# Fitting a minibinder to a PemK-like protein

The binder in this study covered a mixed patch on a bacterial PemK-like protein. One side was a helix lined with lysines, an arginine and a tyrosine. Beside it ran a loop offering hydrophobic side chains, a histidine and backbone groups available for hydrogen bonding, with another tyrosine close by.

Target sequence: MEIKQGYSYHIKDEFFDFVQDKYLMGNKENGNYRPHFLAIQDTKNEELYWMIPISSQVDKYKIIIEKKIKRYGKCNTIIIGKFAGRDNAFLIQNAFPIIKKFFDHVHTIENNPIMIHSKLNRELTVNLREVIAMYRRGIHLIFPDIDYIQGKMEELLNVR

Starting binder, 64 residues: NSAEEEEYAAFQARAKELIRERRPDLSDREVERIANQMWHEYEESDDDSDIDAAIEALVEAFLQ

Computed backbone of the complex, before any changes:
Amino acid sequence: MEIKQGYSYHIKDEFFDFVQDKYLMGNKENGNYRPHFLAIQDTKNEELYWMIPISSQVDKYKIIIEKKIKRYGKCNTIIIGKFAGRDNAFLIQNAFPIIKKFFDHVHTIENNPIMIHSKLNRELTVNLREVIAMYRRGIHLIFPDIDYIQGKMEELLNVR
Amino acid sequence: NSAEEEEYAAFQARAKELIRERRPDLSDREVERIANQMWHEYEESDDDSDIDAAIEALVEAFLQ
């Protein structure tokens, strides 16, 4: 399977069973497997991919966005954007690192991989890099324990 | 991000103070974990109460 930045993928249940992080979003939403947007291939370890889960609960996340804008003047952790022709929430606050082993397949409609608008792609990438940098400084605006998850992924890469 | 970073830091400092006051038996790691859980709940809450009142309510909920 060729893995490309800017496409979305379905993740194997085994990933979630292995890392057991309660703040990772469930692998299903309304009975359907969740697509995850591949935002970043890590520059220091090209075998690590940073994924942004996608949710159809737009109304819920709009309320959170409005709250953050009111309090802080902006929101860099949630973006509402088009996915497969419909508004969806891209949840940077639930992002996580993963390795190729746990990718199941590319998300498609009628065998066509889903692409997003280039402006949205760039915004997701820029915001995710910023939020990861904040996390590394101790400001945990990402809910999953991404340092722990990255360590688990690196352990698997070293056993190969 | 400076306004959110300042609120995060203030939230963590106050939450940890209250947790340690009520549960002096908890380790620093346990205190940090609870404070992080409180922050996650606070961020996704639609409660408009001031931050100090929110922290006090969350400490009661998490520590029972």
């Amino acid at each position: 399977m060729e893995i490309k930045q800017g496409y979305s993928y379905h993740i194997k249940d085994e990933f979630f069973d292995f890392v057991q992080d309660k703040y990772l979003m469930g692998n299903k939403e309304n009975g359907n497997y969740r697509p995850h947007f591949l935002a970043i291939q890590d520059t220091k370890n090209e075998e690590l991919y940073w994924m942004i889960p996608i949710s159809s609960q737009v109304d819920k996340y709009k309320i959170i966005i409005e709250k953050k804008i009111k309090r802080y003047g902006k929101c860099n952790t949630i973006i509402i954007g088009k996915f497969a022709g419909r508004d969806n929430a891209f949840l940077i606050q639930n992002a996580f690192p993963i390795i190729k082993k746990f990718f199941d397949h590319v998300h498609t409609i009628e065998n066509n991989p889903i692409m997003i608008h280039s402006k949205l792609n760039r915004e997701l990438t820029v915001n995710l890099r910023e939020v990861i940098a904040m996390y590394r400084r101790g400001i945990h605006l990402i809910f999953p324990d991404i340092d722990y998850i990255q360590g688990k992924m690196e352990e698997l890469l070293n056993v190969r | 991000n400076s306004a959110e970073e300042e609120e995060y830091a203030a939230f963590q400092a106050r939450a940890k103070e209250l947790i340690r006051e009520r549960r002096p038996d908890l380790s620093d790691r346990e205190v940090e974990r609870i404070a992080n859980q409180m922050w996650h709940e606070y961020e996704e809450s639609d409660d408009d109460s001031d931050i100090d009142a929110a922290i006090e309510a969350l400490v009661e909920a998490f520590l029972q």

The binder met this patch mainly through its first two helices. Each mutant was compared with the parent sequence, meaning the best design up to that point. All structures and binding effects here came from computation, not from experiment.

## Helix 2 beside the target histidine

The substitution N36->D increased predicted affinity. In the binder's second helix, N36 had only grazed target H140, whereas aspartate rested against it and formed a hydrogen bond. A carboxylate is a good acceptor for a histidine NH, which probably explained the gain. D36 entered the parent sequence.

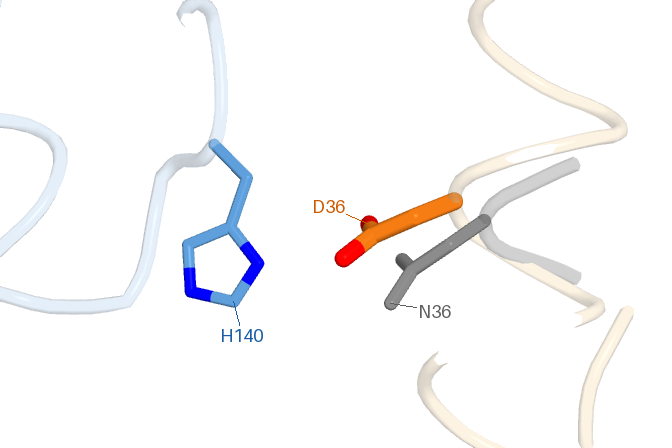
N36->D beside target H140, with the old side chain gray, the new one orange and target residues blue, as in the other close-ups. Here and below, any dashes link polar atoms that lie close in one sampled model; the text counts only contacts that most of the models share.

## Helix 1 and its neighbors

A3->P was predicted to be harmless, though no improvement, and was not kept. Both residues lay against target Y72. Proline is often tolerated in a helix's first turn, where its missing backbone NH costs little.

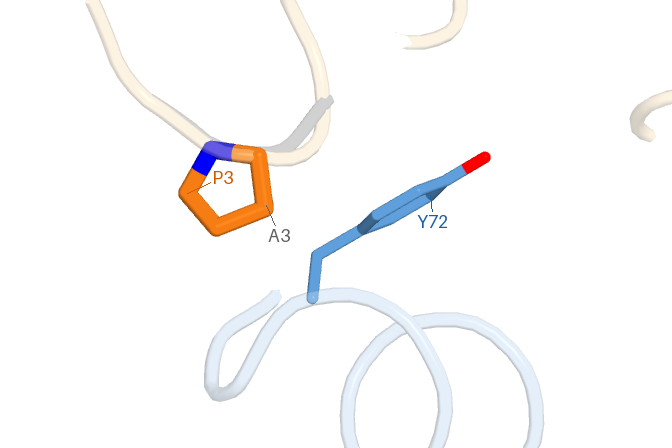
A3->P next to target Y72.

E7->M also left predicted affinity about the same. Methionine still touched target Y72 but gave up glutamate's hydrogen bond to it. New contacts elsewhere, including a salt bridge from binder E43 to target R71, may have compensated. The parent kept E7.

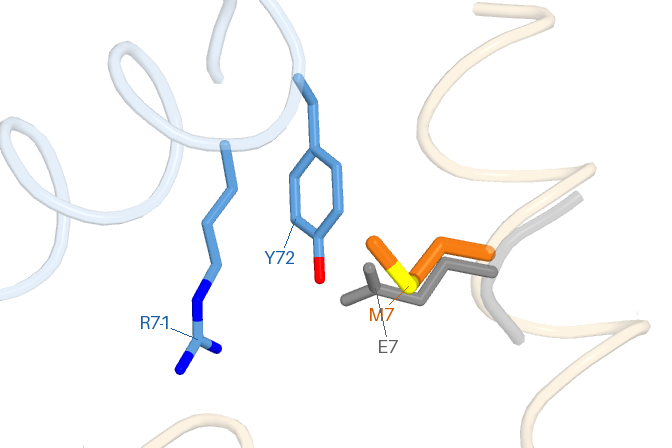
E7->M with target R71 and Y72.

The E5->D mutant was predicted to bind more weakly. Aspartate preserved the packing on target M134 and I139 but lost the salt bridge to R137. Being one carbon shorter, it presumably could not carry its charge far enough.

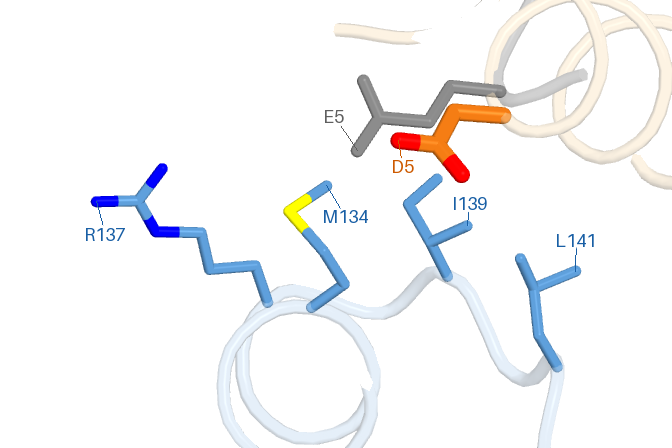
E5->D among target M134, R137, I139 and L141.

Combining E4->R, D36->I and E44->Q gave a predicted loss. Binder E4 had paired with target K68, and arginine put a positive charge beside that lysine, although it hydrogen bonded to T77. I36 could not hydrogen bond to target H140, and Q44 traded target I64 and Q93 for F143. The whole binder also shifted, so no single substitution could be blamed.

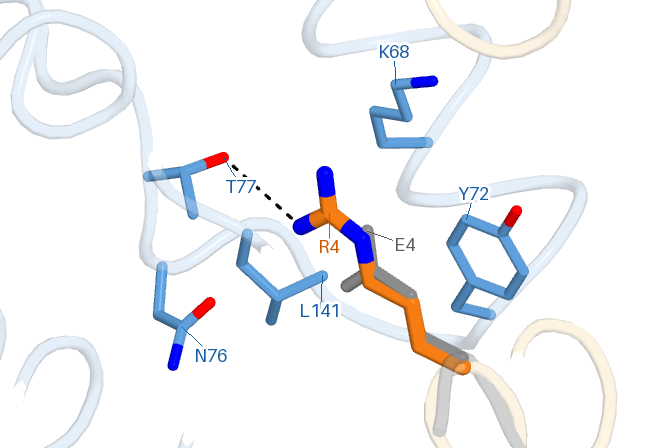
E4->R with target K68, Y72, N76, T77 and L141.

Y8->I decreased predicted affinity sharply. Tyrosine had lain against target I139 and H140, hydrogen bonding to both the side chain and backbone of H140. Isoleucine touched I139 and L141 but made no such bonds, and binder A3, W39 and Y42 lost packing too. The long ring with its polar tip seemed to help seat both helices.

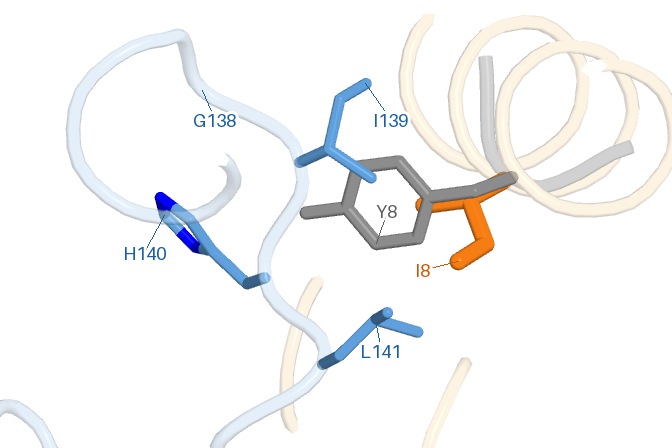
Y8->I against the target loop from G138 to L141.

## Both helices along the target loops

H40->L made a poorer predicted binder. Histidine, in helix 2, had touched target Y23 and F143, while leucine reached only F143. A flat ring apparently spanned these aromatic residues better than a branched aliphatic group.

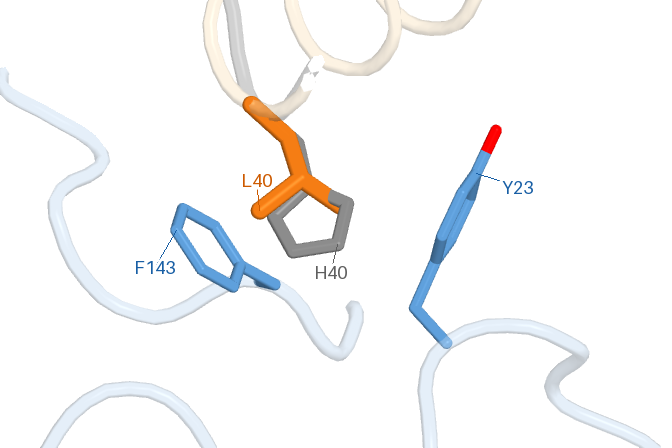
H40->L near target Y23 and F143.

Back in helix 1, E4->N was predicted to be harmful. Asparagine still packed on target Y72 and L141, but the salt bridge to K68 disappeared, as did binder Y8's bond to the H140 backbone and W39's contact with L141. Together with the earlier arginine variant, this suggested that the negative charge at position 4 mattered.

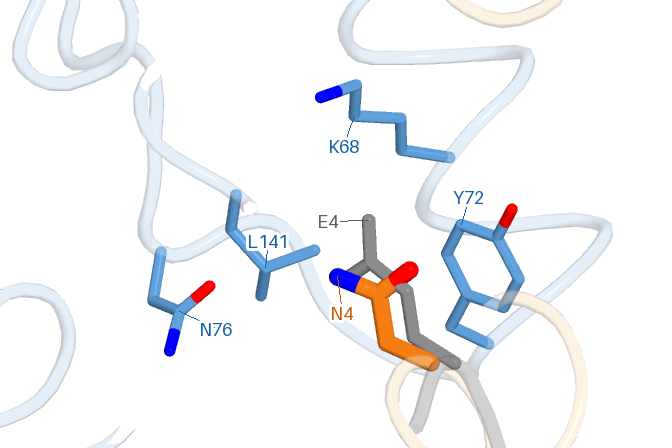
E4->N with target K68, Y72, N76 and L141.

R33->K made little difference to predicted binding. Arginine had leaned on target D145, and lysine found no lasting partner, so that helix 2 contact appeared dispensable. The parent retained R33.

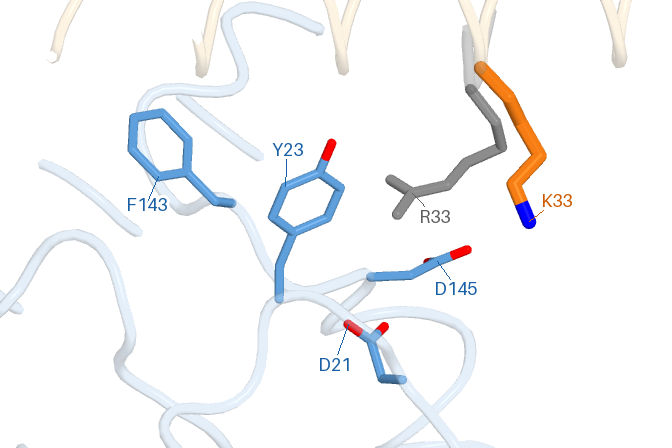
R33->K near target D21, Y23, F143 and D145.

With H40->Y, the binder was predicted to bind more tightly. Tyrosine touched the same target residues as histidine, Y23 and F143, so the contacts alone did not explain the gain. Its larger ring may have covered them more fully. Y40 was carried forward.

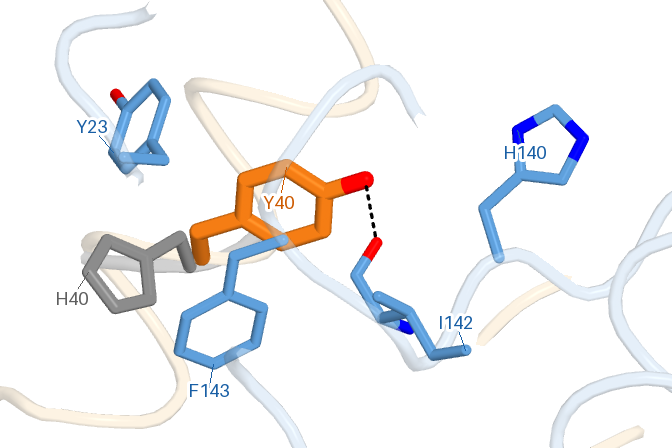
H40->Y with target Y23, H140, I142 and F143.

The mutant carrying A3->P, E7->D and Y40->N was a poorer predicted binder. P3 still touched target Y72. In this parent, E7 had a salt bridge to target R71 and a hydrogen bond to Y72, and aspartate kept neither. N40 contacted target Y23 and F143 and bonded to the F143 backbone, while binder E44 lost target I64 and Q93. Proline had been harmless alone, which pointed toward the two shortened side chains without separating them.

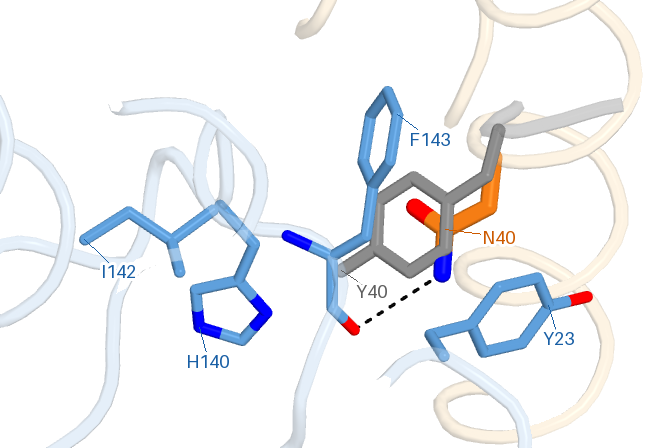
Y40->N with target Y23, H140, I142 and F143.

Predicted affinity also decreased with Q37->Y, Y40->W and S45->W together. Y37 kept the contact with target Y23, and W40 kept Y23 and F143 while adding a bond to the H140 backbone. W45, however, lost serine's backbone hydrogen bond to target K67 and found no replacement. Binder Y42 and E44 lost contacts as well, perhaps because the added bulk disturbed the end of helix 2.

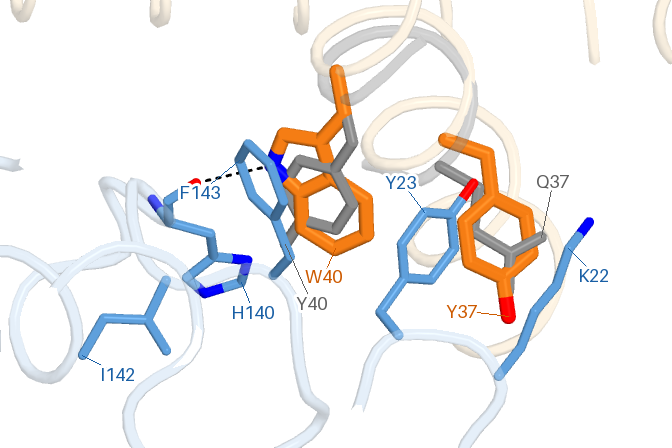
Y40->W and Q37->Y with target K22, Y23, H140, I142 and F143.

## The binder loop and the basic helix

Y42->F, D47->L and F62->W together produced a predicted gain. F42 gave up tyrosine's hydrogen bonds to target K67 and R71 and only brushed R71 and Y72. In the loop after helix 2, D47 had hardly reached R71, but leucine settled against K67 and Y72 and bonded to R71 through its backbone. Binder D48 gained a salt bridge to K67 and S49 a backbone bond to R71, while S45 lost its bond to K67. W62, in helix 3, had no persistent target contact.

The newly engaged loop was a plausible source of the gain, although no substitution was tested alone. All three joined the parent sequence.

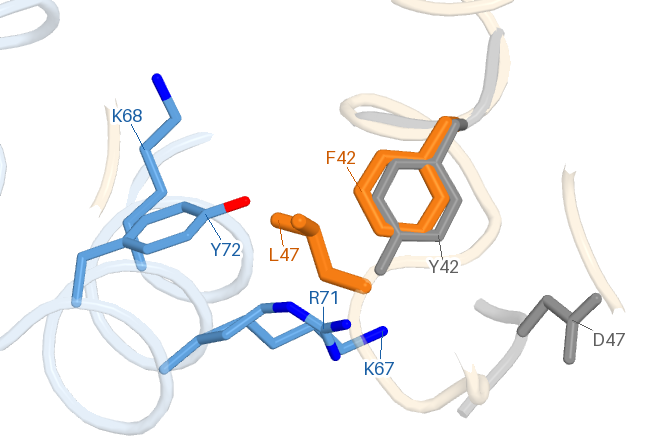
D47->L and Y42->F with target K67, K68, R71 and Y72, with the old binder laid onto the new pose.

## Around the target's hydrophobic loop

E5->R was predicted to weaken binding. Like aspartate before it, arginine kept the packing on target M134 and I139 but made no salt bridge to R137. The two results suggested that this position needed both reach and negative charge.

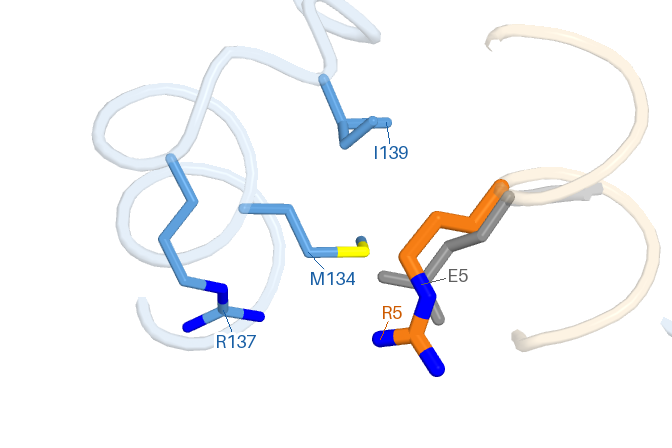
E5->R with target M134, R137 and I139.

W39->F was predicted to be helpful and was kept. Both rings packed on target L141, but with phenylalanine, binder Y40 gained a hydrogen bond to the target H140 backbone and F42 packed on R71. The smaller ring may have let helix 2 sit closer.

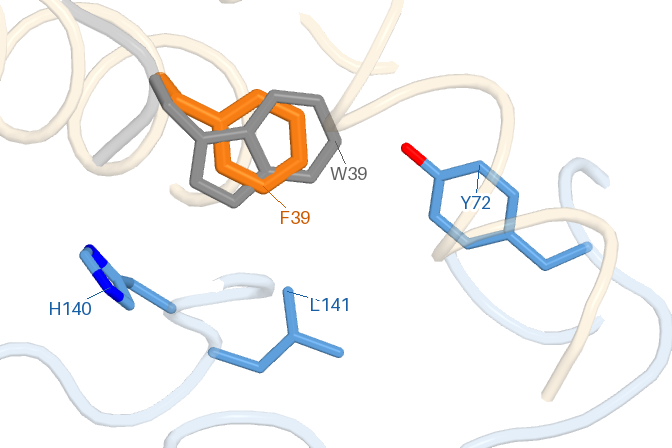
W39->F with target Y72, H140 and L141.

E32->R, F39->R and E43->Q in combination caused a large predicted loss. R32 packed on target H140, which glutamate had scarcely touched. R39 abandoned target L141 and hydrogen bonded to Y72, and Q43 exchanged the K68 salt bridge for contacts with I64, F143 and Q93. Binder Y8 and Y40 also lost hydrogen bonds to the target loop. Lost hydrophobic packing and extra positive charge near a basic surface were both likely contributors.

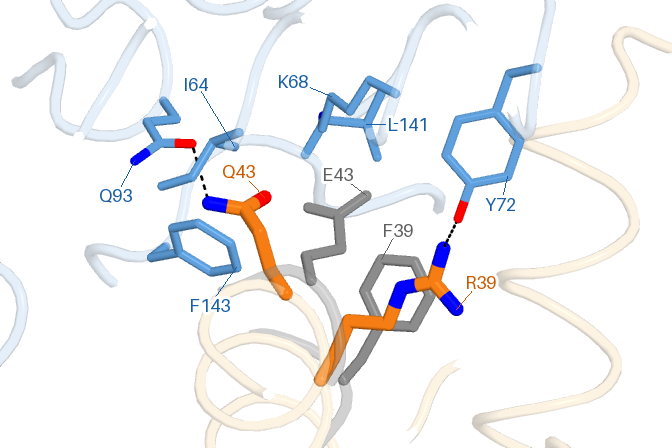
E43->Q and F39->R with target I64, K68, Y72, Q93, L141 and F143.

## What the target wants

The best design carried N36->D, W39->F, H40->Y, Y42->F, D47->L and F62->W. It was a far better predicted binder than the starting sequence, with a confidently modelled interface.

Final binder: NSAEEEEYAAFQARAKELIRERRPDLSDREVERIADQMFYEFEESDLDSDIDAAIEALVEAWLQ

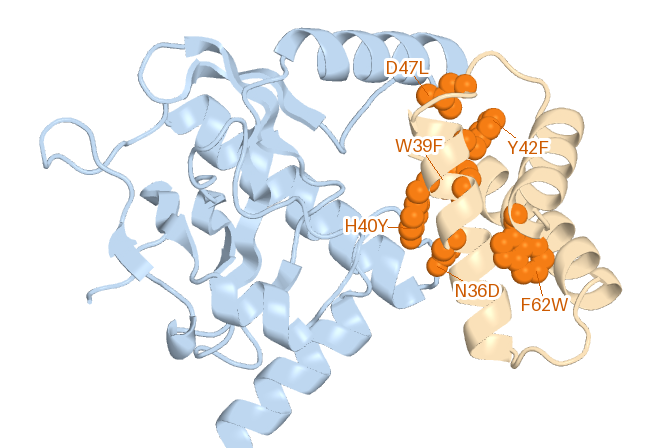
The final complex, with the target pale blue, the binder pale orange and the side chains that differ from the start as orange spheres.

The predictions favored acidic side chains facing the target's basic residues, especially glutamates at binder positions 4 and 5 for K68 and R137. Binder E43 and D48 made similar pairings with K68 and K67, though neither was tested alone. Along the target loop, the preferred binder residues were tyrosine at 8 and aspartate at 36 for H140, phenylalanine at 39 for L141, and tyrosine at 40 for F143 and nearby Y23. Leucine at 47, against target K67 and Y72, was favored as part of a combination.

Binder positions 3, 7 and 33 each tolerated a substitution. The predictions argued against shortening, neutralizing or reversing the key glutamates, against replacing the rings at 8 and 40 with aliphatic side chains, and, less certainly, against crowding helix 2 and the loop after it with bulky rings or adding arginines there.